# Mutating a minibinder against a Maricaulis Hpt domain-containing protein

Our target was an Hpt domain-containing protein from unclassified Maricaulis.

Target sequence: MSDWTDKPEMDRTTIGVLRTAIGDVAFTEMRGKFVEDLQNLHQRYGEAVASGDTQAQRETAHALKGAAANIGLQKLAALAACLETETDLDAARAEMSSVFQSAISALEMDTA

Starting binder sequence: SPPLPEGLAIYLAAFAEFVEQADPEERERLEAARAMLEYLRDEGGYRPEEIPPIERALEAVREKLDQ

The two are predicted to dock like this:
Amino acid sequence: MSDWTDKPEMDRTTIGVLRTAIGDVAFTEMRGKFVEDLQNLHQRYGEAVASGDTQAQRETAHALKGAAANIGLQKLAALAACLETETDLDAARAEMSSVFQSAISALEMDTA
Amino acid sequence: SPPLPEGLAIYLAAFAEFVEQADPEERERLEAARAMLEYLRDEGGYRPEEIPPIERALEAVREKLDQ
Repeated sequence: MSDWTDKPEMDRTTIGVLRTAIGDVAFTEMRGKFVEDLQNLHQRYGEAVASGDTQAQRETAHALKGAAANIGLQKLAALAACLETETDLDAARAEMSSVFQSAISALEMDTA
Repeated sequence: SPPLPEGLAIYLAAFAEFVEQADPEERERLEAARAMLEYLRDEGGYRPEEIPPIERALEAVREKLDQ
């Protein structure tokens, strides 16, 4: 069983603590920047795979894992960790687009 | 000296802005910020070279709490 399969989409405790700390306005601005960063990283990971650049794959997966975790995307962060460590790699790559789309949709639906 | 991952930089910049502007009496918010940064440092899966900026952000929160 892959590490991300049973993870929830969102870590609502993390989001709540973050929103409490920095406030709703700053949180909303940060979330927008994270959506842009996540989209860029998703594209860059695909490019690194296509070019066979394993170092770029690991670096981009590391960045994706960190960004997802910081904004509370628990399932995406777990999948990205597998991309970084090359654990269950075929499954992680196969599910990446669907997990990514679901994560972005969850962020966009969690607006205040 | 490679730059930080952009997501980490975005995250730390938001905390720095909050801490700079925060009233030291906003103890609950400052404690939440401290807890988040401690978690990030200890459990975030960051590399050793990524830790010093997190620790600097954490020190800024701690200094504000000491005012």

Every structure and binding effect here was computed, and only experiments could confirm them.

## Round 1: I10T and E50A

We began with I10T and E50A in the binder, a pair predicted to diminish binding sharply. In the starting design, our first template, I10 lay against target K33 and F34, and E50 hydrogen-bonded to target H62. The variant could not be placed reliably, so either shorter side chain might have been responsible.

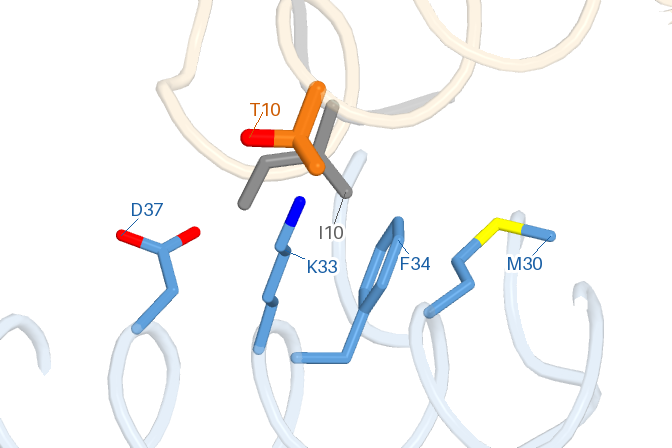
I10T overlaid on the template's pose near target K33 and F34, with the old side chain gray, the new one orange and target residues blue. In every panel, a dashed line is a polar contact in that particular model; the discussion ignores those that don't recur across predictions.

## Round 2: L40M and G44H

L40M with G44H was predicted to be beneficial. Position 40, in the binder's second helix, only grazed target N70 before and after. In the following loop, G44 had just brushed target K65, whereas histidine rested against target A69 and N70 and hydrogen-bonded to the latter. That suggested histidine drove the gain, though it was not tested alone. This design became the template.

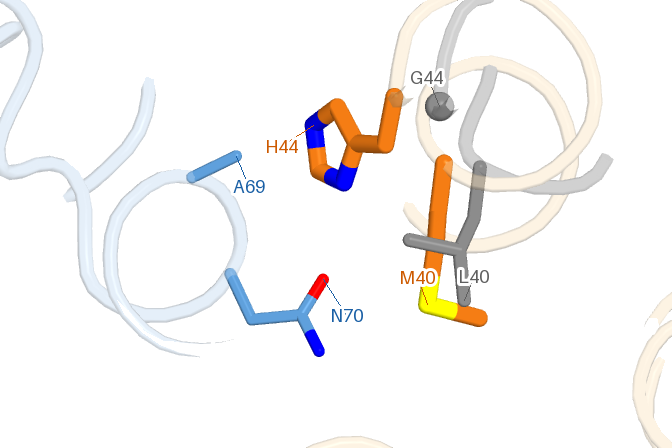
G44H and L40M with target A69 and N70.

## Round 3: F15Q and A33G

With F15Q and A33G, we got an expected weaker binder. F15, in the first helix, had nestled against target L18 and I22; glutamine scarcely reached I22, and binder Y11 lost contact with target F34. A polar amide probably suited this greasy patch poorly. Position 33 stayed marginal to the interface, but glycine may have loosened its helix.

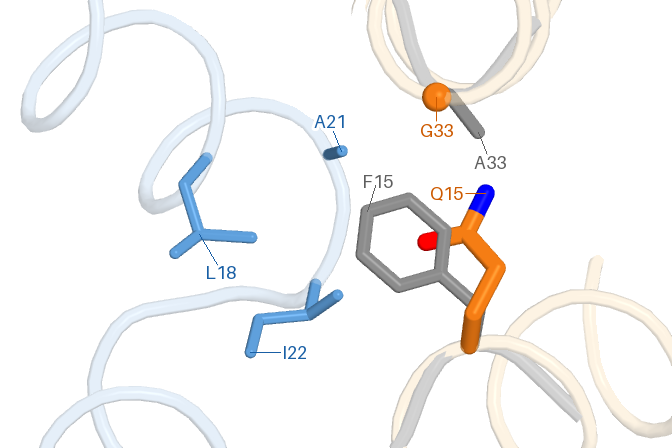
F15Q and A33G beside target L18, A21 and I22.

## Round 4: F18I and Y46F

F18I plus Y46F was inferior to the template by the score. The ring of F18 had covered target A21 and I22, while isoleucine reached only I22. In the binder's loop, removing the hydroxyl of Y46 cost a hydrogen bond to target N70, leaving phenylalanine against target G66. Either loss could have mattered.

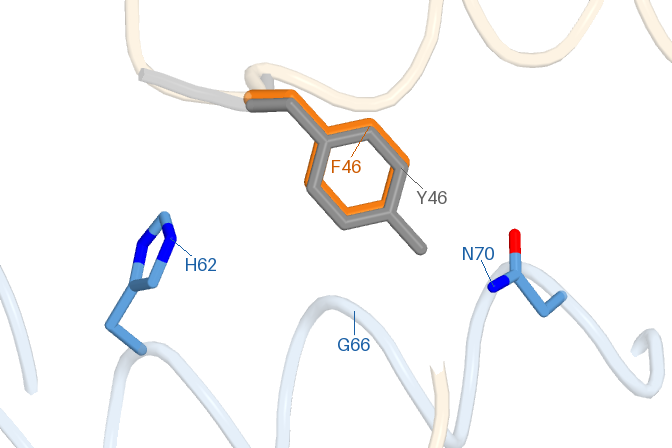
Y46F among target H62, G66 and N70.

## Round 5: R29E, M36N and M40N

Together, R29E, M36N and M40N were predicted to destabilize the complex severely. R29, in the second helix, had hydrogen-bonded to the backbone of target T20, A21 and I22. Glutamate, unable to donate to backbone carbonyls, lost all of that. M36 had spanned target T14, V17 and L18, but the shorter, polar asparagine kept only V17. Position 40 remained peripheral.

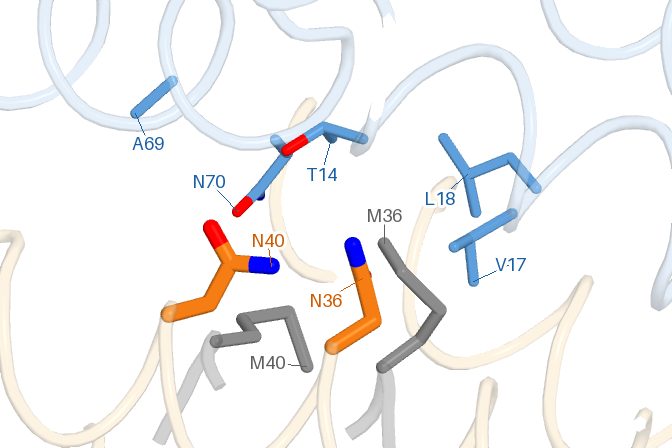
M36N and M40N with target T14, V17, L18, A69 and N70.

## Round 6: F18P and H44Y

Next came F18P and H44Y, and the design was expected to be a much weaker binder. No trustworthy pose emerged. Proline inside the first helix probably disrupted it while removing the ring that met target A21 and I22. Tyrosine may also have fitted poorly where histidine bonded to target N70.

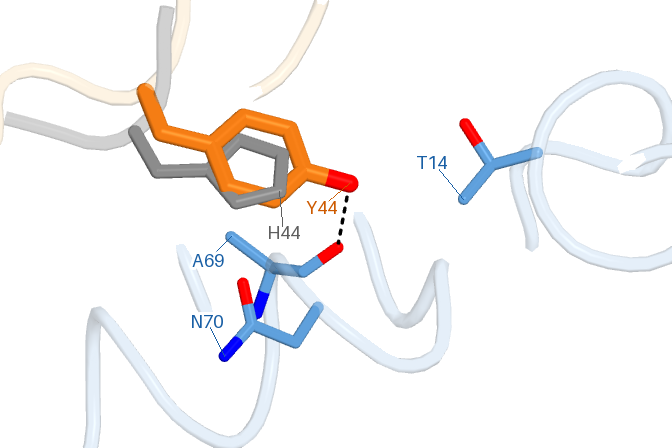
H44Y near target T14, A69 and N70.

## Round 7: A32F, Y46F and E50D

The combination of A32F, Y46F and E50D was far inferior by the score, and its binding position was uncertain. Binder A32 had sat against target A21, where a bulky ring might not fit. The other mutations removed the hydroxyl that bonded to target N70 and shortened the acid that reached target H62.

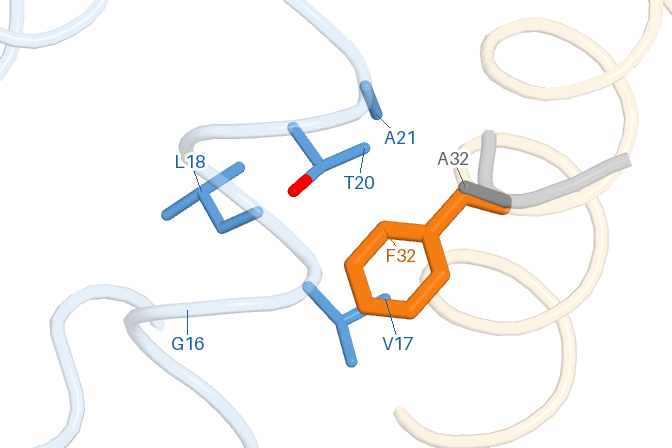
A32F overlaid on the template's pose near target V17, T20 and A21.

## Round 8: I10R and Y46F

Pairing I10R with Y46F was predicted to be strongly deleterious. Arginine kept isoleucine's contacts with target K33 and F34 and even added a salt bridge to target D37. However, binder G7 lost its backbone hydrogen bond to D37, and position 46 again lost its bond to target N70. A new salt bridge was no guarantee of a better design.

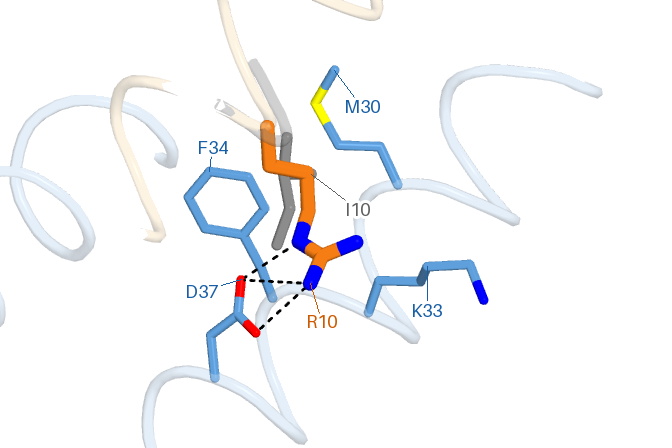
I10R with target M30, K33, F34 and D37.

## Round 9: A35Q and P52A

A35Q and P52A were predicted to boost binding. Alanine 35, in the second helix, had made no lasting contact, but the longer glutamine reached target V17. Binder E28 and A32 also settled against target T20, although R29 lost its bond there. Position 52 stayed off the interface, where replacing proline may have steadied the third helix. Both mutations entered the template.

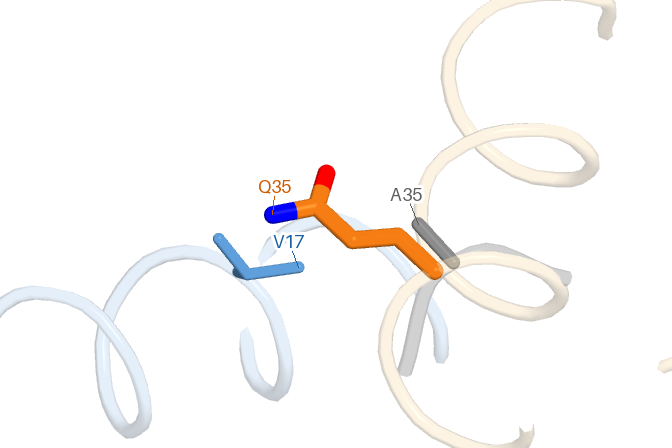
A35Q beside target V17.

## Round 10: F18I, R29Q and Y46L

We then tried F18I, R29Q and Y46L, which were predicted to diminish binding greatly. Isoleucine again missed target A21. Glutamine kept arginine's hydrogen bond to the target backbone at A21 but not at I22. Tyrosine had by now been bonding to both target G66 and N70, whereas leucine held no stable contact. Each substitute apparently lacked reach or a needed donor.

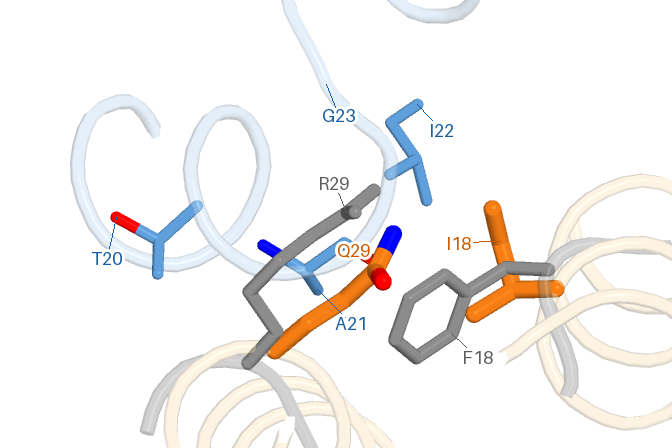
R29Q and F18I with target T20, A21, I22 and G23.

## Round 11: E6P and R47K

E6P with R47K was predicted to destabilize the complex. Proline, at the start of the first helix, largely lost glutamate's contact with target D37. In the loop, lysine still lay against target H62 but lacked arginine's salt bridges to target E59 and E84. Positive charge alone seemed insufficient, perhaps because arginine's broad guanidinium group could engage both acids.

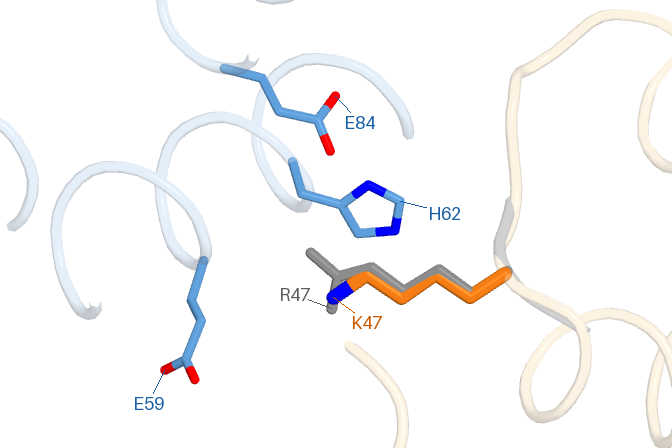
R47K with target E59, H62 and E84.

## Round 12: E6R and M36H

The predicted effect of E6R and M36H was neutral. Arginine touched target D37 as glutamate had, and histidine covered target T14, V17 and L18 like methionine. Elsewhere, gains at target K65 and A69 may have offset losses at L18, F34 and N70. We kept the template.

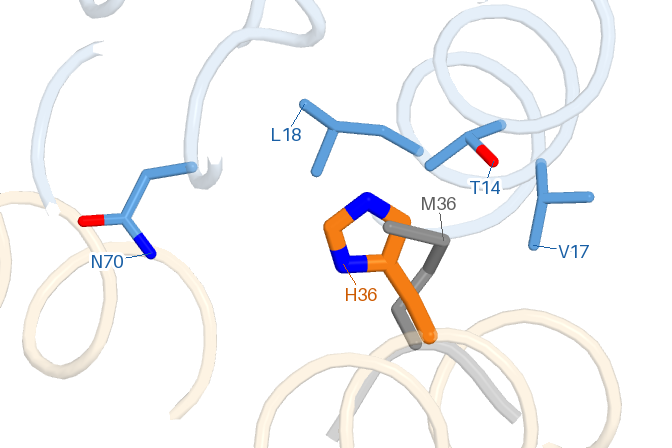
M36H with target T14, V17, L18 and N70.

## Round 13: Y11Q, F18L and H44G

Y11Q, F18L and H44G gave an expected weaker binder. In the first helix, Y11 had touched target L18, M30, F34 and N70; glutamine gained hydrogen bonds to N70 but gave up L18. Leucine 18 lost target I22, and glycine surrendered histidine's hold on target A69 and N70. The new polar bonds apparently could not repay those losses.

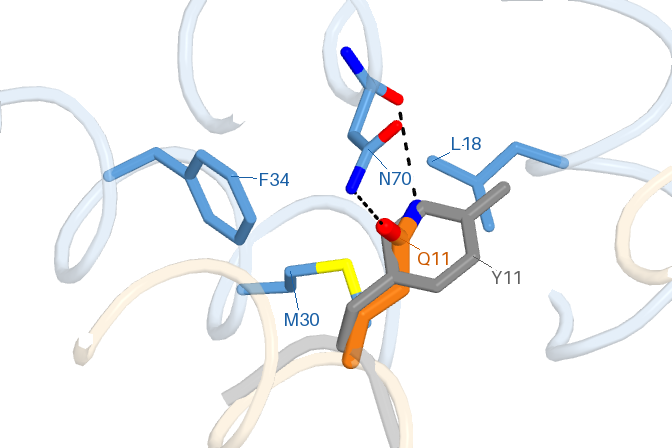
Y11Q among target L18, M30, F34 and N70.

## Round 14: E28D, R29P and Q35D

Introducing E28D, R29P and Q35D into the second helix was predicted to be highly deleterious, and left no dependable pose. Proline could not replace arginine's bonds to the backbone of target A21 and I22, and likely distorted the helix. The short aspartates may also have fallen short of target T20 and V17.

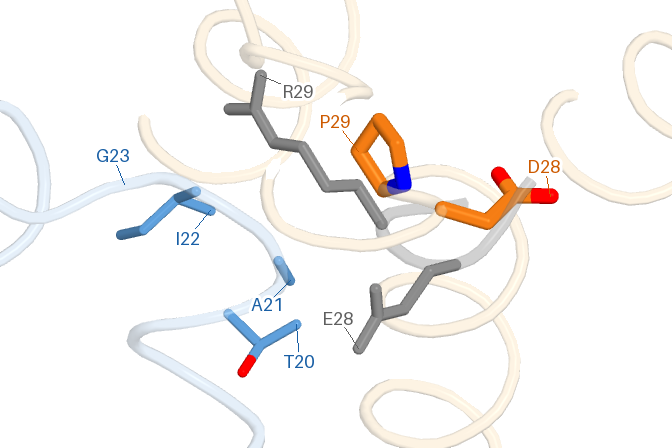
R29P and E28D overlaid on the template's pose near target T20, A21, I22 and G23.

## Round 15: E6R, L8V and Y39K

E6R, L8V and Y39K together were predicted to stabilize the complex. Y39, in the second helix, had only skimmed target D11 and T14, while lysine settled against T14. Arginine 6 remained against target D37, with a more complementary charge but no salt bridge. Position 8 still just grazed target N70, yet binder G7 gained a backbone hydrogen bond to N70 and Y46 gained packing against it. No single mutation could claim the credit, and all three joined the template.

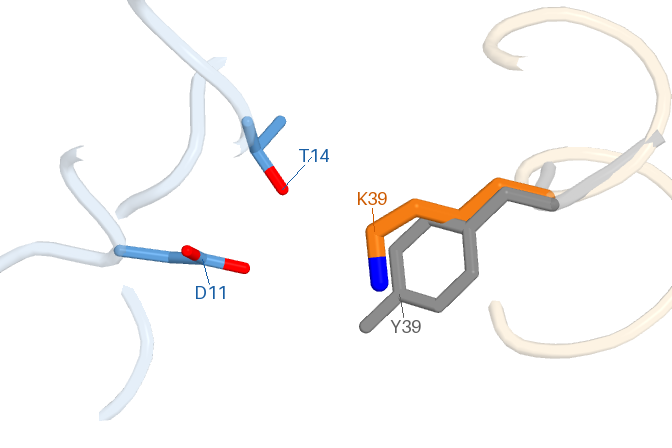
Y39K beside target D11 and T14.

## Round 16: V8Y, E28S and R47Q

By the score, V8Y with E28S and R47Q was far inferior. None of the new side chains held a lasting contact. Serine lost target T20, and uncharged glutamine lost target E59, E84 and H62. Binder G7 and G45 also lost backbone hydrogen bonds to target N70 and K65, respectively. The missing salt bridges were a plausible cause, as with lysine earlier.

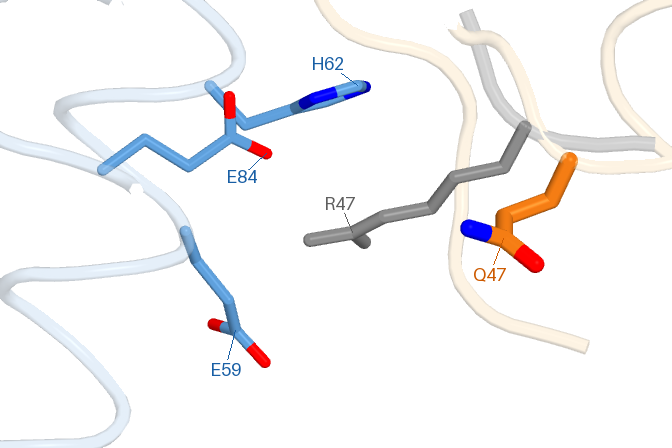
R47Q with target E59, H62 and E84.

## Round 17: F18Y and R47N

F18Y and R47N were predicted to diminish binding substantially, and the variant had no reliable placement. Tyrosine added a hydroxyl to the ring that had met hydrophobic target I22. Asparagine, short and neutral, could not form arginine's salt bridges to target E59 and E84.

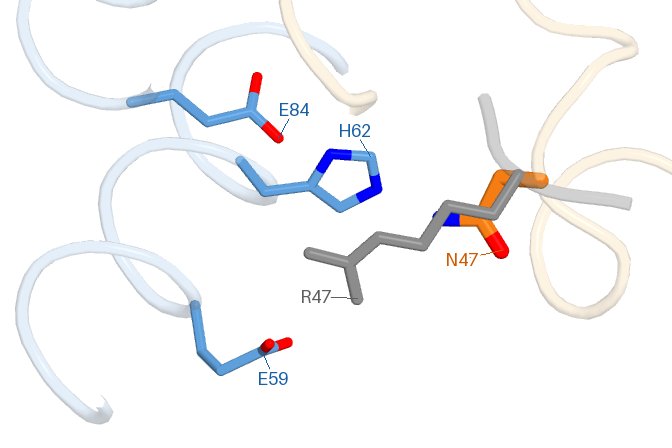
R47N overlaid on the template's pose near target E59, H62 and E84.

## What the predictions favored

The best design came from round 15 and carried E6R, L8V, A35Q, Y39K, L40M, G44H and P52A. It was expected to be a much stronger binder than the starting design, and its interface was modelled with confidence.

Final binder sequence: SPPLPRGVAIYLAAFAEFVEQADPEERERLEAARQMLEKMRDEHGYRPEEIAPIERALEAVREKLDQ

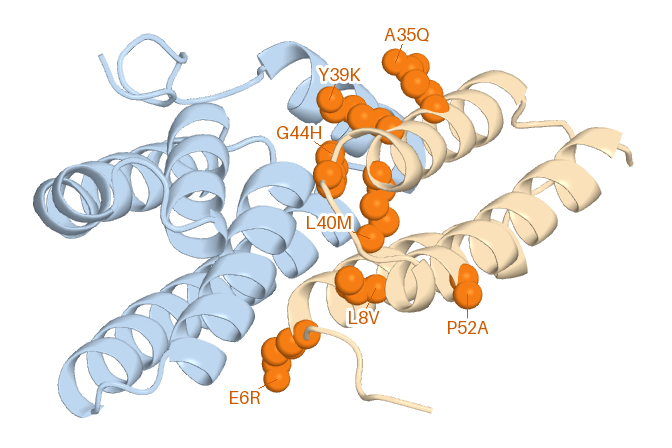
The final complex, with the target pale blue, the binder pale orange and side chains differing from the start as orange spheres.

So what did this target want? Mutations always came in groups, so each preference is an inference. The predictions favored large, mostly hydrophobic binder side chains, I10, Y11, F15 and F18, over the target surface around L18, I22, M30 and F34. Along the second helix, they favored a small A32 against target T20 and A21, and longer side chains, Q35, M36 and K39, reaching toward target T14 and V17. Histidine appeared tolerable at 36.

The favored polar contacts were specific: binder R29 to the target backbone at A21 and I22, H44 and Y46 to target N70, R47 to target E59 and E84, and E50 to target H62. Binder G7 and G45 added backbone hydrogen bonds. The predictions argued against replacing R29 or R47, removing the hydroxyl of Y46, putting short or polar residues on the hydrophobic face, and placing proline within the contacting helices.